# Substitutions in a minibinder against a Nonomuraea MmcQ/YjbR protein

A tryptophan, accompanied on the strands by tyrosines, a phenylalanine and a second tryptophan, marks the site addressed on this MmcQ/YjbR family DNA-binding protein from Nonomuraea. All structures are computed, and outcomes reflect predicted interface quality rather than measured affinity.

Target: MGVSVEEFMAIVLRLPEVSQHESAGYVGFKVRGKGFGYLWEETETVGLKATVEEQLALVAERPEVFEVQFTAGRFGWVVVRLAGIEADELAEMVTEAWSLSAPKRLIESTL

Starting binder: QTVEEFIEEVARAVRGFPTKREALIESARRSRRYLKRQGVPKAYYGQTLLSFIGRVAAALGVEVEDEDEVMRAQDRVIAE

The predicted pose of the binder on its target:
Amino acid sequence: MGVSVEEFMAIVLRLPEVSQHESAGYVGFKVRGKGFGYLWEETETVGLKATVEEQLALVAERPEVFEVQFTAGRFGWVVVRLAGIEADELAEMVTEAWSLSAPKRLIESTL
Amino acid sequence: QTVEEFIEEVARAVRGFPTKREALIESARRSRRYLKRQGVPKAYYGQTLLSFIGRVAAALGVEVEDEDEVMRAQDRVIAE
């Protein structure tokens, strides 16, 4: 079915203490100064923070939806094609990405 | 030239750079030139360029500790 850029924005901005910034062709998202997501409107894709284990699993199972972006530290960033993902699944992935960057205190008060 | 051959070529070219930051920036510059040669429209550089920077870092064996390292290199090159 797919998720629009507008729907993605609604999903990500509901999470507490999310800030956004725009730069060269993307909108980036941070919580307490740590990035967890990037939106590329021109390609209708998002880059999301994940564990390396989850990154590899997603790409192996659904390569038409998910692609490896890069690895940074213990994290594997995943490109998600918005046209190929359901809103509920995207919301779960965005929440998980946010939780990987949010301090424990904030996570506990939110989830 | 295949993407894999290009990535390895860039990794070899920047291996001797004095800092990770300089290596990532030059990787971004070379990747942008490669994408232009391949006919990729400028509007599509963003996410693809970032992925290329990450692949060069992996080929170098350089640990990217935080995603900001690659985002800053991309931002620097796009601003040029």
């Amino acid at each position: 079915m797919g998720v629009s850029v507008e729907e993605f924005m609604a999903i990500v901005l509901r999470l507490p203490e999310v800030s956004q910034h725009e730069s060269a062709g993307y909108v980036g998202f941070k919580v307490r100064g740590k990035g967890f997501g990037y939106l590329w409107e021109e390609t209708e894709t998002v880059g999301l923070k994940a564990t390396v284990e989850e990154q590899l699993a997603l790409v192996a199972e659904r390569p038409e939806v998910f692609e490896v972006q890069f690895t940074a530290g213990r994290f594997g960033w995943v490109v998600v094609r918005l046209a190929g993902i359901e809103a509920d699944e995207l919301a779960e992935m965005v929440t998980e990405a946010w939780s990987l960057s949010a301090p424990k205190r904030l996570i506990e008060s939110t989830l | 030239q295949t993407v894999e051959e290009f990535i390895e070529e860039v990794a070899r070219a920047v291996r001797g750079f004095p800092t990770k930051r300089e290596a990532l920036i030059e990787s971004a510059r070379r990747s942008r030139r490669y994408l232009k040669r391949q006919g990729v429209p400028k509007a599509y550089y963003g996410q693809t360029l970032l992925s290329f920077i990450g692949r060069v870092a992996a080929a170098l064996g350089v640990e990217v500790e935080d995603e900001d390292e690659v985002m800053r290199a991309q931002d620097r090159v796009i601003a040029e």

The binder meets the site with helix 3, helix 4 and the loop between them. Each variant is made from, and compared with, the template: the best design so far, initially the starting binder.

## Helix 3 and the loop

Y44F/D68N ranks level with the template. On helix 3, F44 keeps the tyrosine's contact with target T43 and adds target E42, suggesting that the hydroxyl is dispensable. Position 68, on helix 4, stays marginal. Neither substitution is kept.

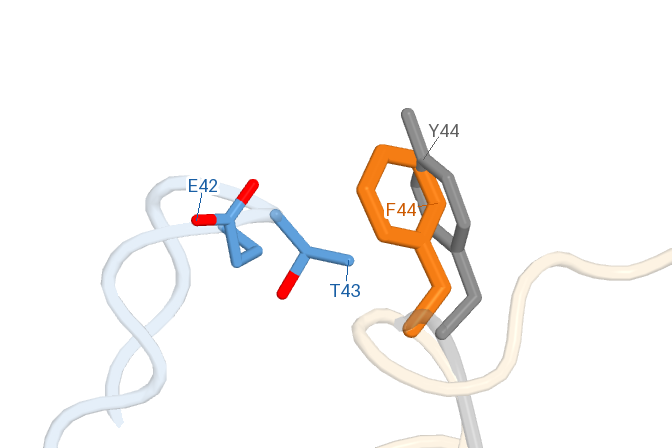
Y44F beside target E42 and T43, with the old side chain gray, the new one orange and target residues blue. Here and below, any dashes link polar atoms that lie close in one sampled model; only those that persist from model to model count as bonds in the text.

Y44P/Q47W is predicted to be tolerated, without benefit, and is not adopted. P44 gives up target T43. Like the glutamine, W47 touches target W40 and V79 and hydrogen-bonds to T45, and it also reaches the target's E67. Lost contacts at binder A43 and L50 may offset this.

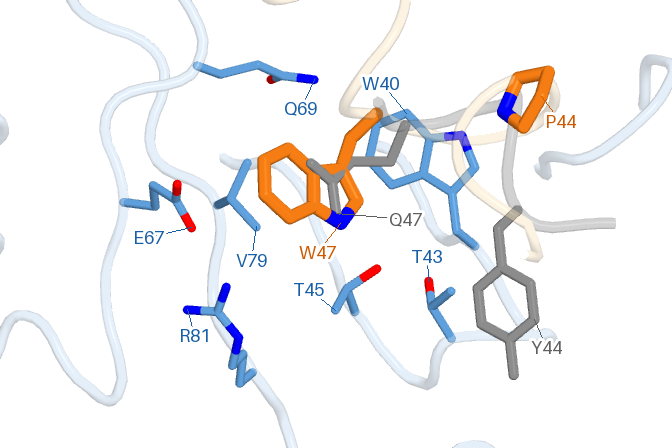
Q47W and Y44P, with target W40, T43, T45 and V79.

V64T/D68E ranks lower. In the loop, T64 keeps the backbone hydrogen bond to target G73 but loses valine's contact with target A72, perhaps because threonine is more polar. A new salt bridge from E68 to target K30 does not rescue the pair.

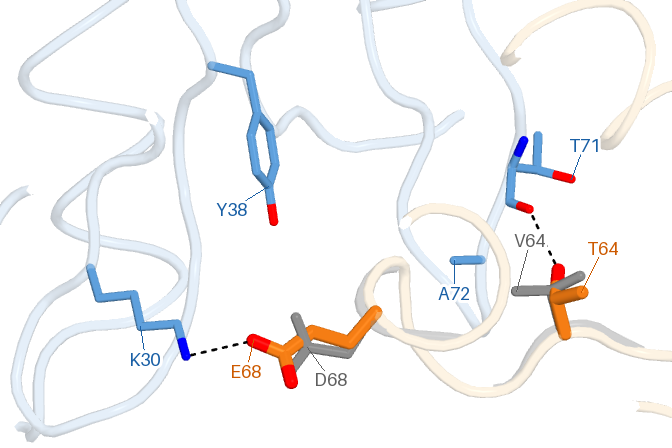
V64T and D68E, with target K30, Y38, T71 and A72.

A43S/D66V is far less likely to bind, by the model. In the template, A43 of helix 3 rests against target E42, and loop residue D66 grazes target A72. The variant cannot be placed reliably, so contacts offer no explanation.

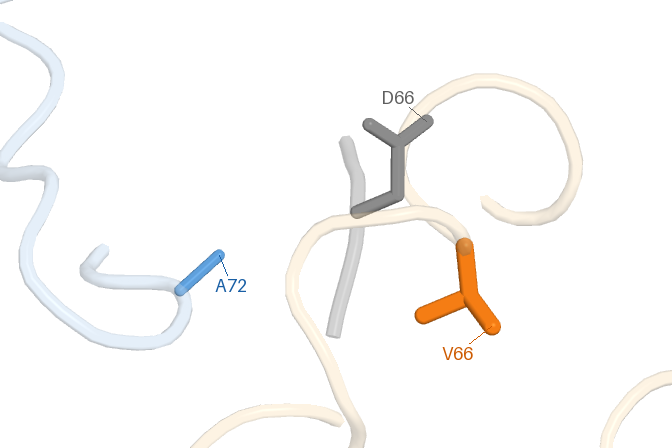
D66V beside target A72.

## The helices over the aromatic strands

E67Y/M71I ranks far lower. On helix 4, Y67 still lies against target Y38, F70 and W77, but glutamate's hydrogen bond to Y38 gives way to one with target Q69. I71 lacks methionine's reach to target W40. The loop's bond to target G73 also disappears, suggesting that the binder shifts.

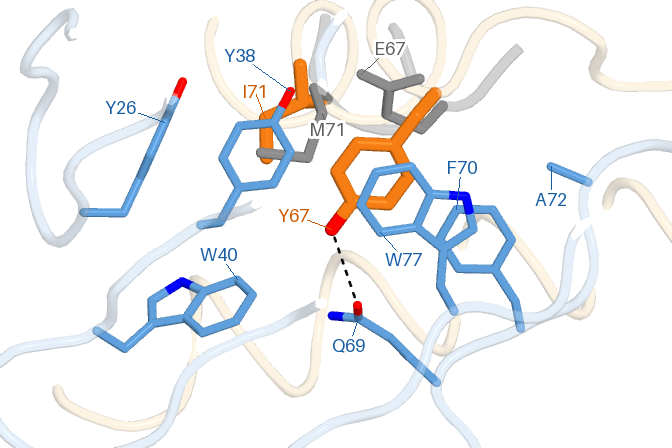
E67Y and M71I, with target Y26, Y38, W40, F70 and W77.

Q47A/V70I is predicted to be advantageous and becomes the template. A47 stays against target W40 while dropping glutamine's contacts with target T45 and V79. I70 offers target F70 a larger hydrophobic group, and binder E65 gains a backbone hydrogen bond to target G73. Either substitution could improve the fit.

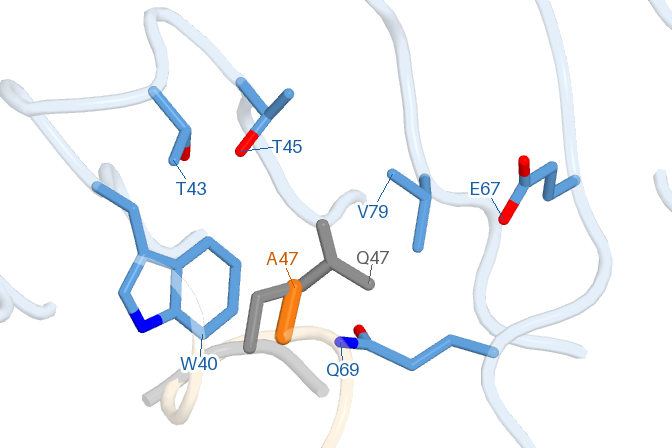
Q47A, with target W40, T45 and V79.

M71L/I78V is expected to be a weaker binder. Both helix 4 positions keep their target partners, Y26 and Y38 for L71 and A24 for V78, while binder L50 loses target Q69. Shorter side chains may fit less snugly, though the contacts explain little.

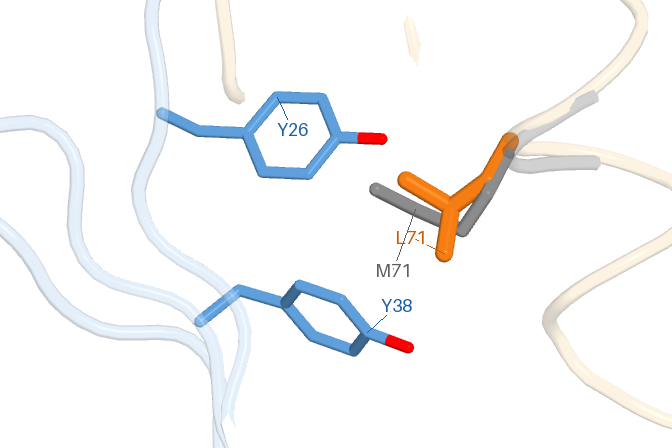
M71L beside target Y26 and Y38.

## The loop and its flanking helices

A43I/V64S is predicted to diminish binding sharply. No dependable complex emerges, so causes are conjectural: isoleucine may crowd target E42, and serine lacks the nonpolar surface that valine presents to target A72.

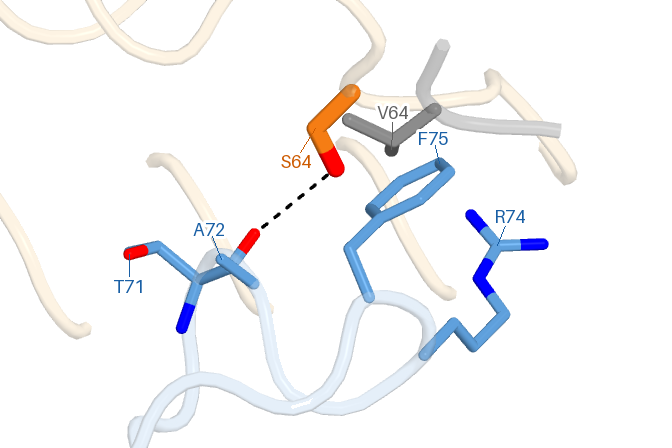
V64S, with target T71, A72, R74 and F75.

E63R/E67G ranks far below the template. Loop position 63 loses only a faint contact, whereas G67 forfeits the hydrogen bond to target Y38 and nearly all the aromatic packing, the likelier cause. The loop also loses contacts from V64 to target A72 and from E65 to target G73.

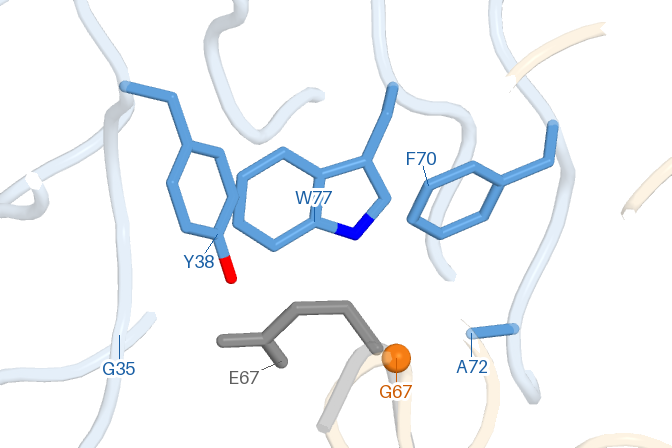
E67G, with target Y38, F70 and W77.

A47W/E67M is predicted to be severely damaging. M67 fits against the same target aromatics as glutamate but makes no hydrogen bond to Y38. W47 reaches target E67 and V79, while binder L50 and V64 lose packing. Since W47 is tolerated in an earlier background, suspicion falls mainly on the missing carboxylate.

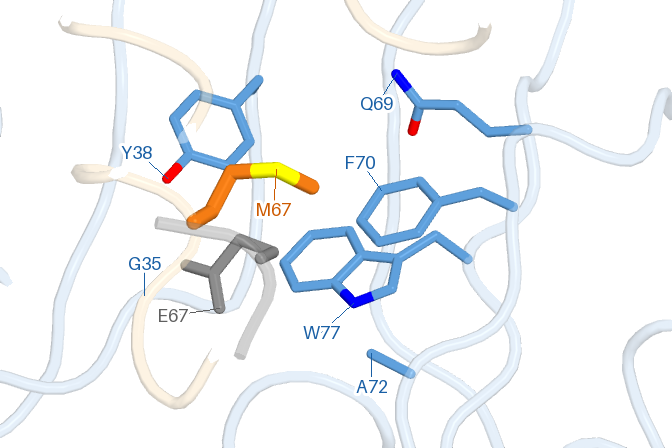
E67M, with target Y38, F70 and W77.

A47S/L50P ranks higher and is the new template. S47 remains against target W40. On helix 3, P50 keeps only target F70 of leucine's partners, yet the binder's G46 backbone now hydrogen-bonds to W40 and its D68 forms a salt bridge with target K30. Proline may reshape the helix locally, but its effect is not isolated.

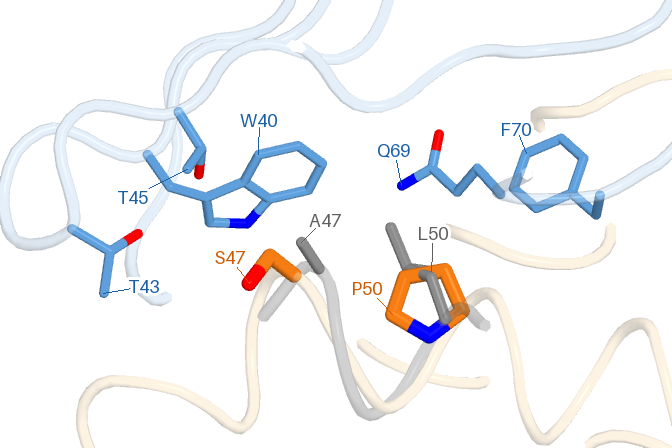
L50P and A47S, with target W40, Q69 and F70.

P50T/V64A is expected to be a much weaker binder. T50 still touches target F70, and A64 retains its backbone bond to target G73 but no longer reaches A72. Binder A43 also leaves target E42. As with V64T, the backbone bond alone appears insufficient.

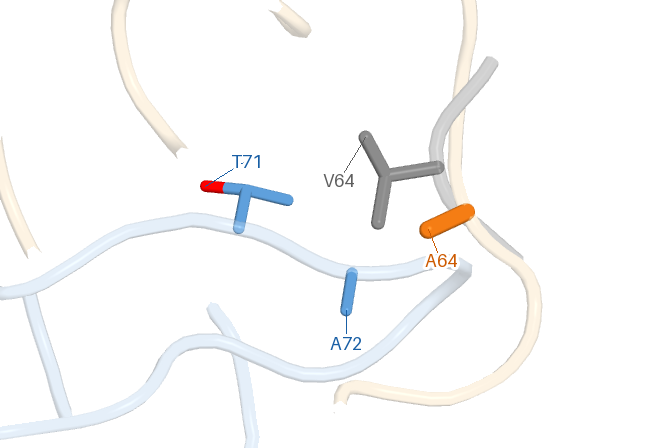
V64A beside target T71 and A72.

## Helices 3 and 4 around target Y38 and W40

By the model, Y44S/E67W is much less likely to bind. Its placement is uncertain. Position 44 accepts other residues, so tryptophan plausibly fails to suit the space that glutamate occupies among target G35, Y38, F70 and W77.

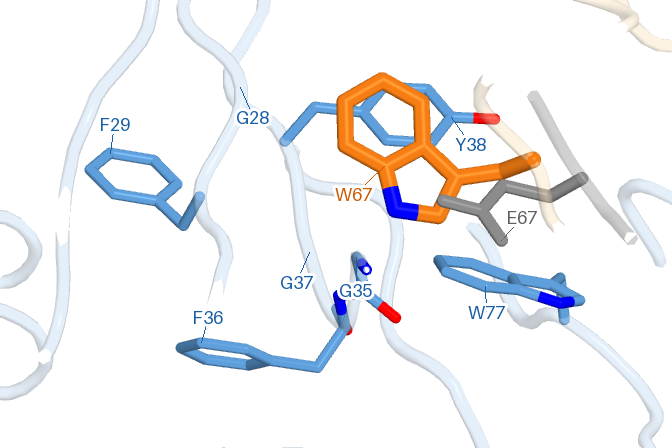
E67W, with target G35, Y38 and W77.

P50L/I78M leaves the ranking essentially unchanged, and the template stands. L50 regains target W40 and Q69, and M78 keeps target A24. The binder's G46 hydrogen bond and D68 salt bridge vanish, so leucine's broader packing may be an even trade for them.

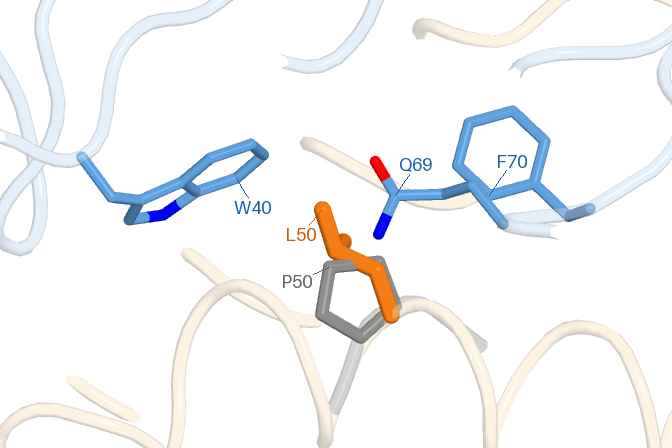
P50L, with target W40, Q69 and F70.

A43M/D75G is predicted to diminish binding greatly. M43 meets target W40 and T43 instead of E42. On helix 4, G75 loses aspartate's hydrogen bonds to target S23 and Y26, and glycine may also loosen the helix. Either substitution could be responsible.

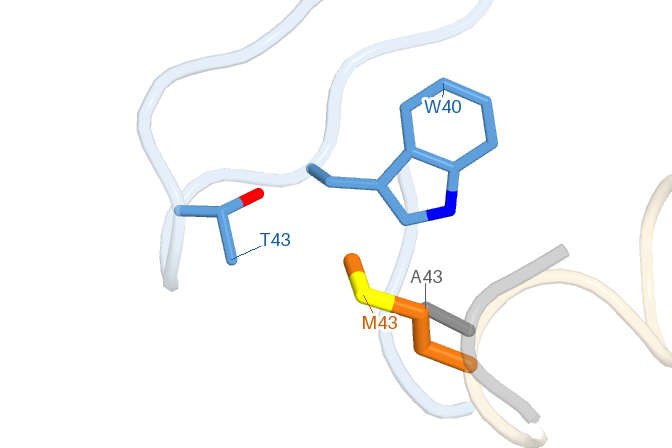
A43M, with target W40 and T43 and the old binder laid onto the new pose.

Y44H/G46W ranks about the same and is not carried forward. H44 maintains the contact with target T43. Position 46 bonds to target W40 through its backbone, which probably explains why a bulky side chain is accepted.

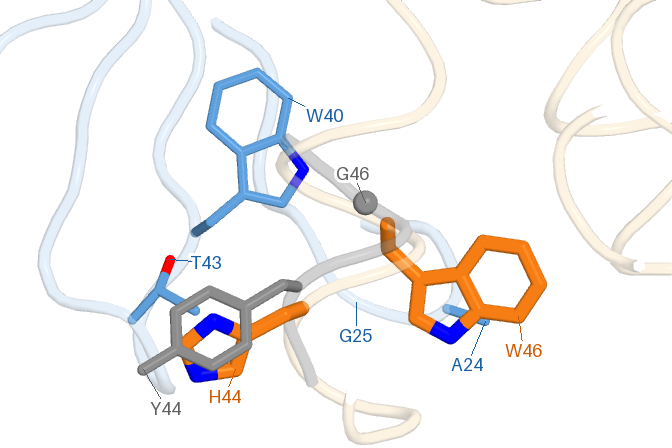
G46W and Y44H, with target A24, G25, W40 and T43.

E67A/M71A ranks much lower and has no reliable bound arrangement. Alanines can supply neither glutamate's hydrogen bond to target Y38 nor methionine's long reach across target Y26 and Y38, which likely leaves helix 4 poorly anchored.

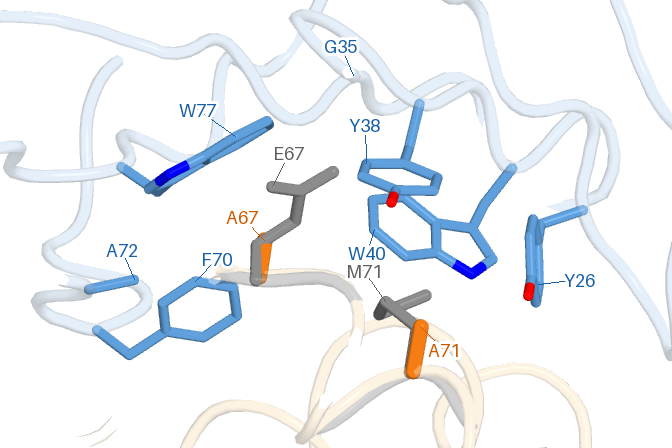
E67A and M71A laid onto the earlier design's pose, with target Y26, Y38, F70 and W77.

Y44A/S47A is predicted to boost binding and is adopted. A44 only brushes target T43, A47 keeps serine's contact with target W40, and binder E67 loses target G35. The contacts do not explain the gain, although alanine's preference for helices may steady helix 3.

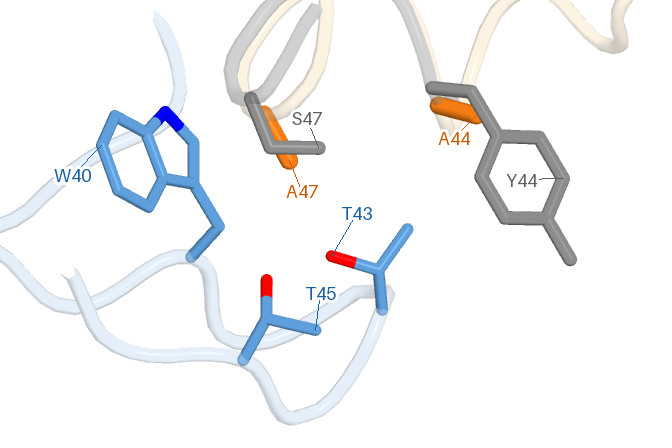
S47A and Y44A, with target W40, T43 and T45.

## The whole interface

The best design carries Y44A/Q47A/L50P/V70I. It ranks far higher than the starting binder, and its interface is predicted with confidence.

Final binder: QTVEEFIEEVARAVRGFPTKREALIESARRSRRYLKRQGVPKAAYGATLPSFIGRVAAALGVEVEDEDEIMRAQDRVIAE

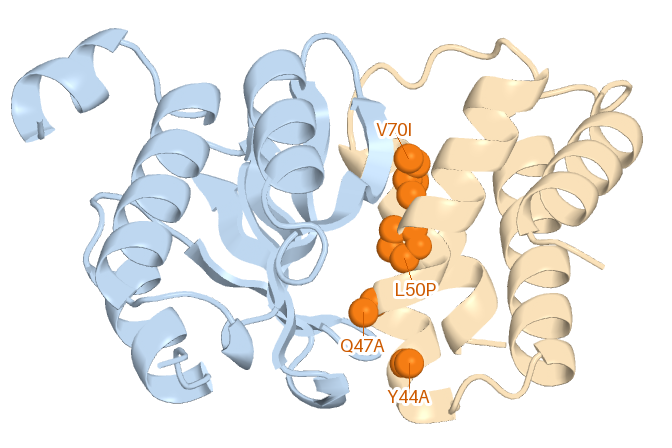
The final complex, with the target pale blue, the binder pale orange and side chains that differ from the start as orange spheres.

On helix 4, the predictions favor a glutamate at 67 that lies against target Y38, F70 and W77 and hydrogen-bonds to Y38. They also favor a flexible methionine at 71 across target Y26 and Y38, and an aspartate at 75 bonding to target S23 and Y26. Hydrophobic residues at 70 and 78 cover target F70 and A24, and binder D68 pairs with target K30.

In the loop, the preferred residue at 64 is valine, against target A72, with backbone bonds from positions 64 and 65 to target G73. Helix 3 fares best with alanines at 43, 44 and 47, and accepts proline or leucine at 50 against target F70. Positions 44, 46 and 47 can also accommodate larger residues.

The predictions disfavor replacing binder A43, V64, E67, M71 or D75. Every variant that does so ranks lower, although each carries a second substitution, and the evidence is broadest for E67 and thinnest for D75.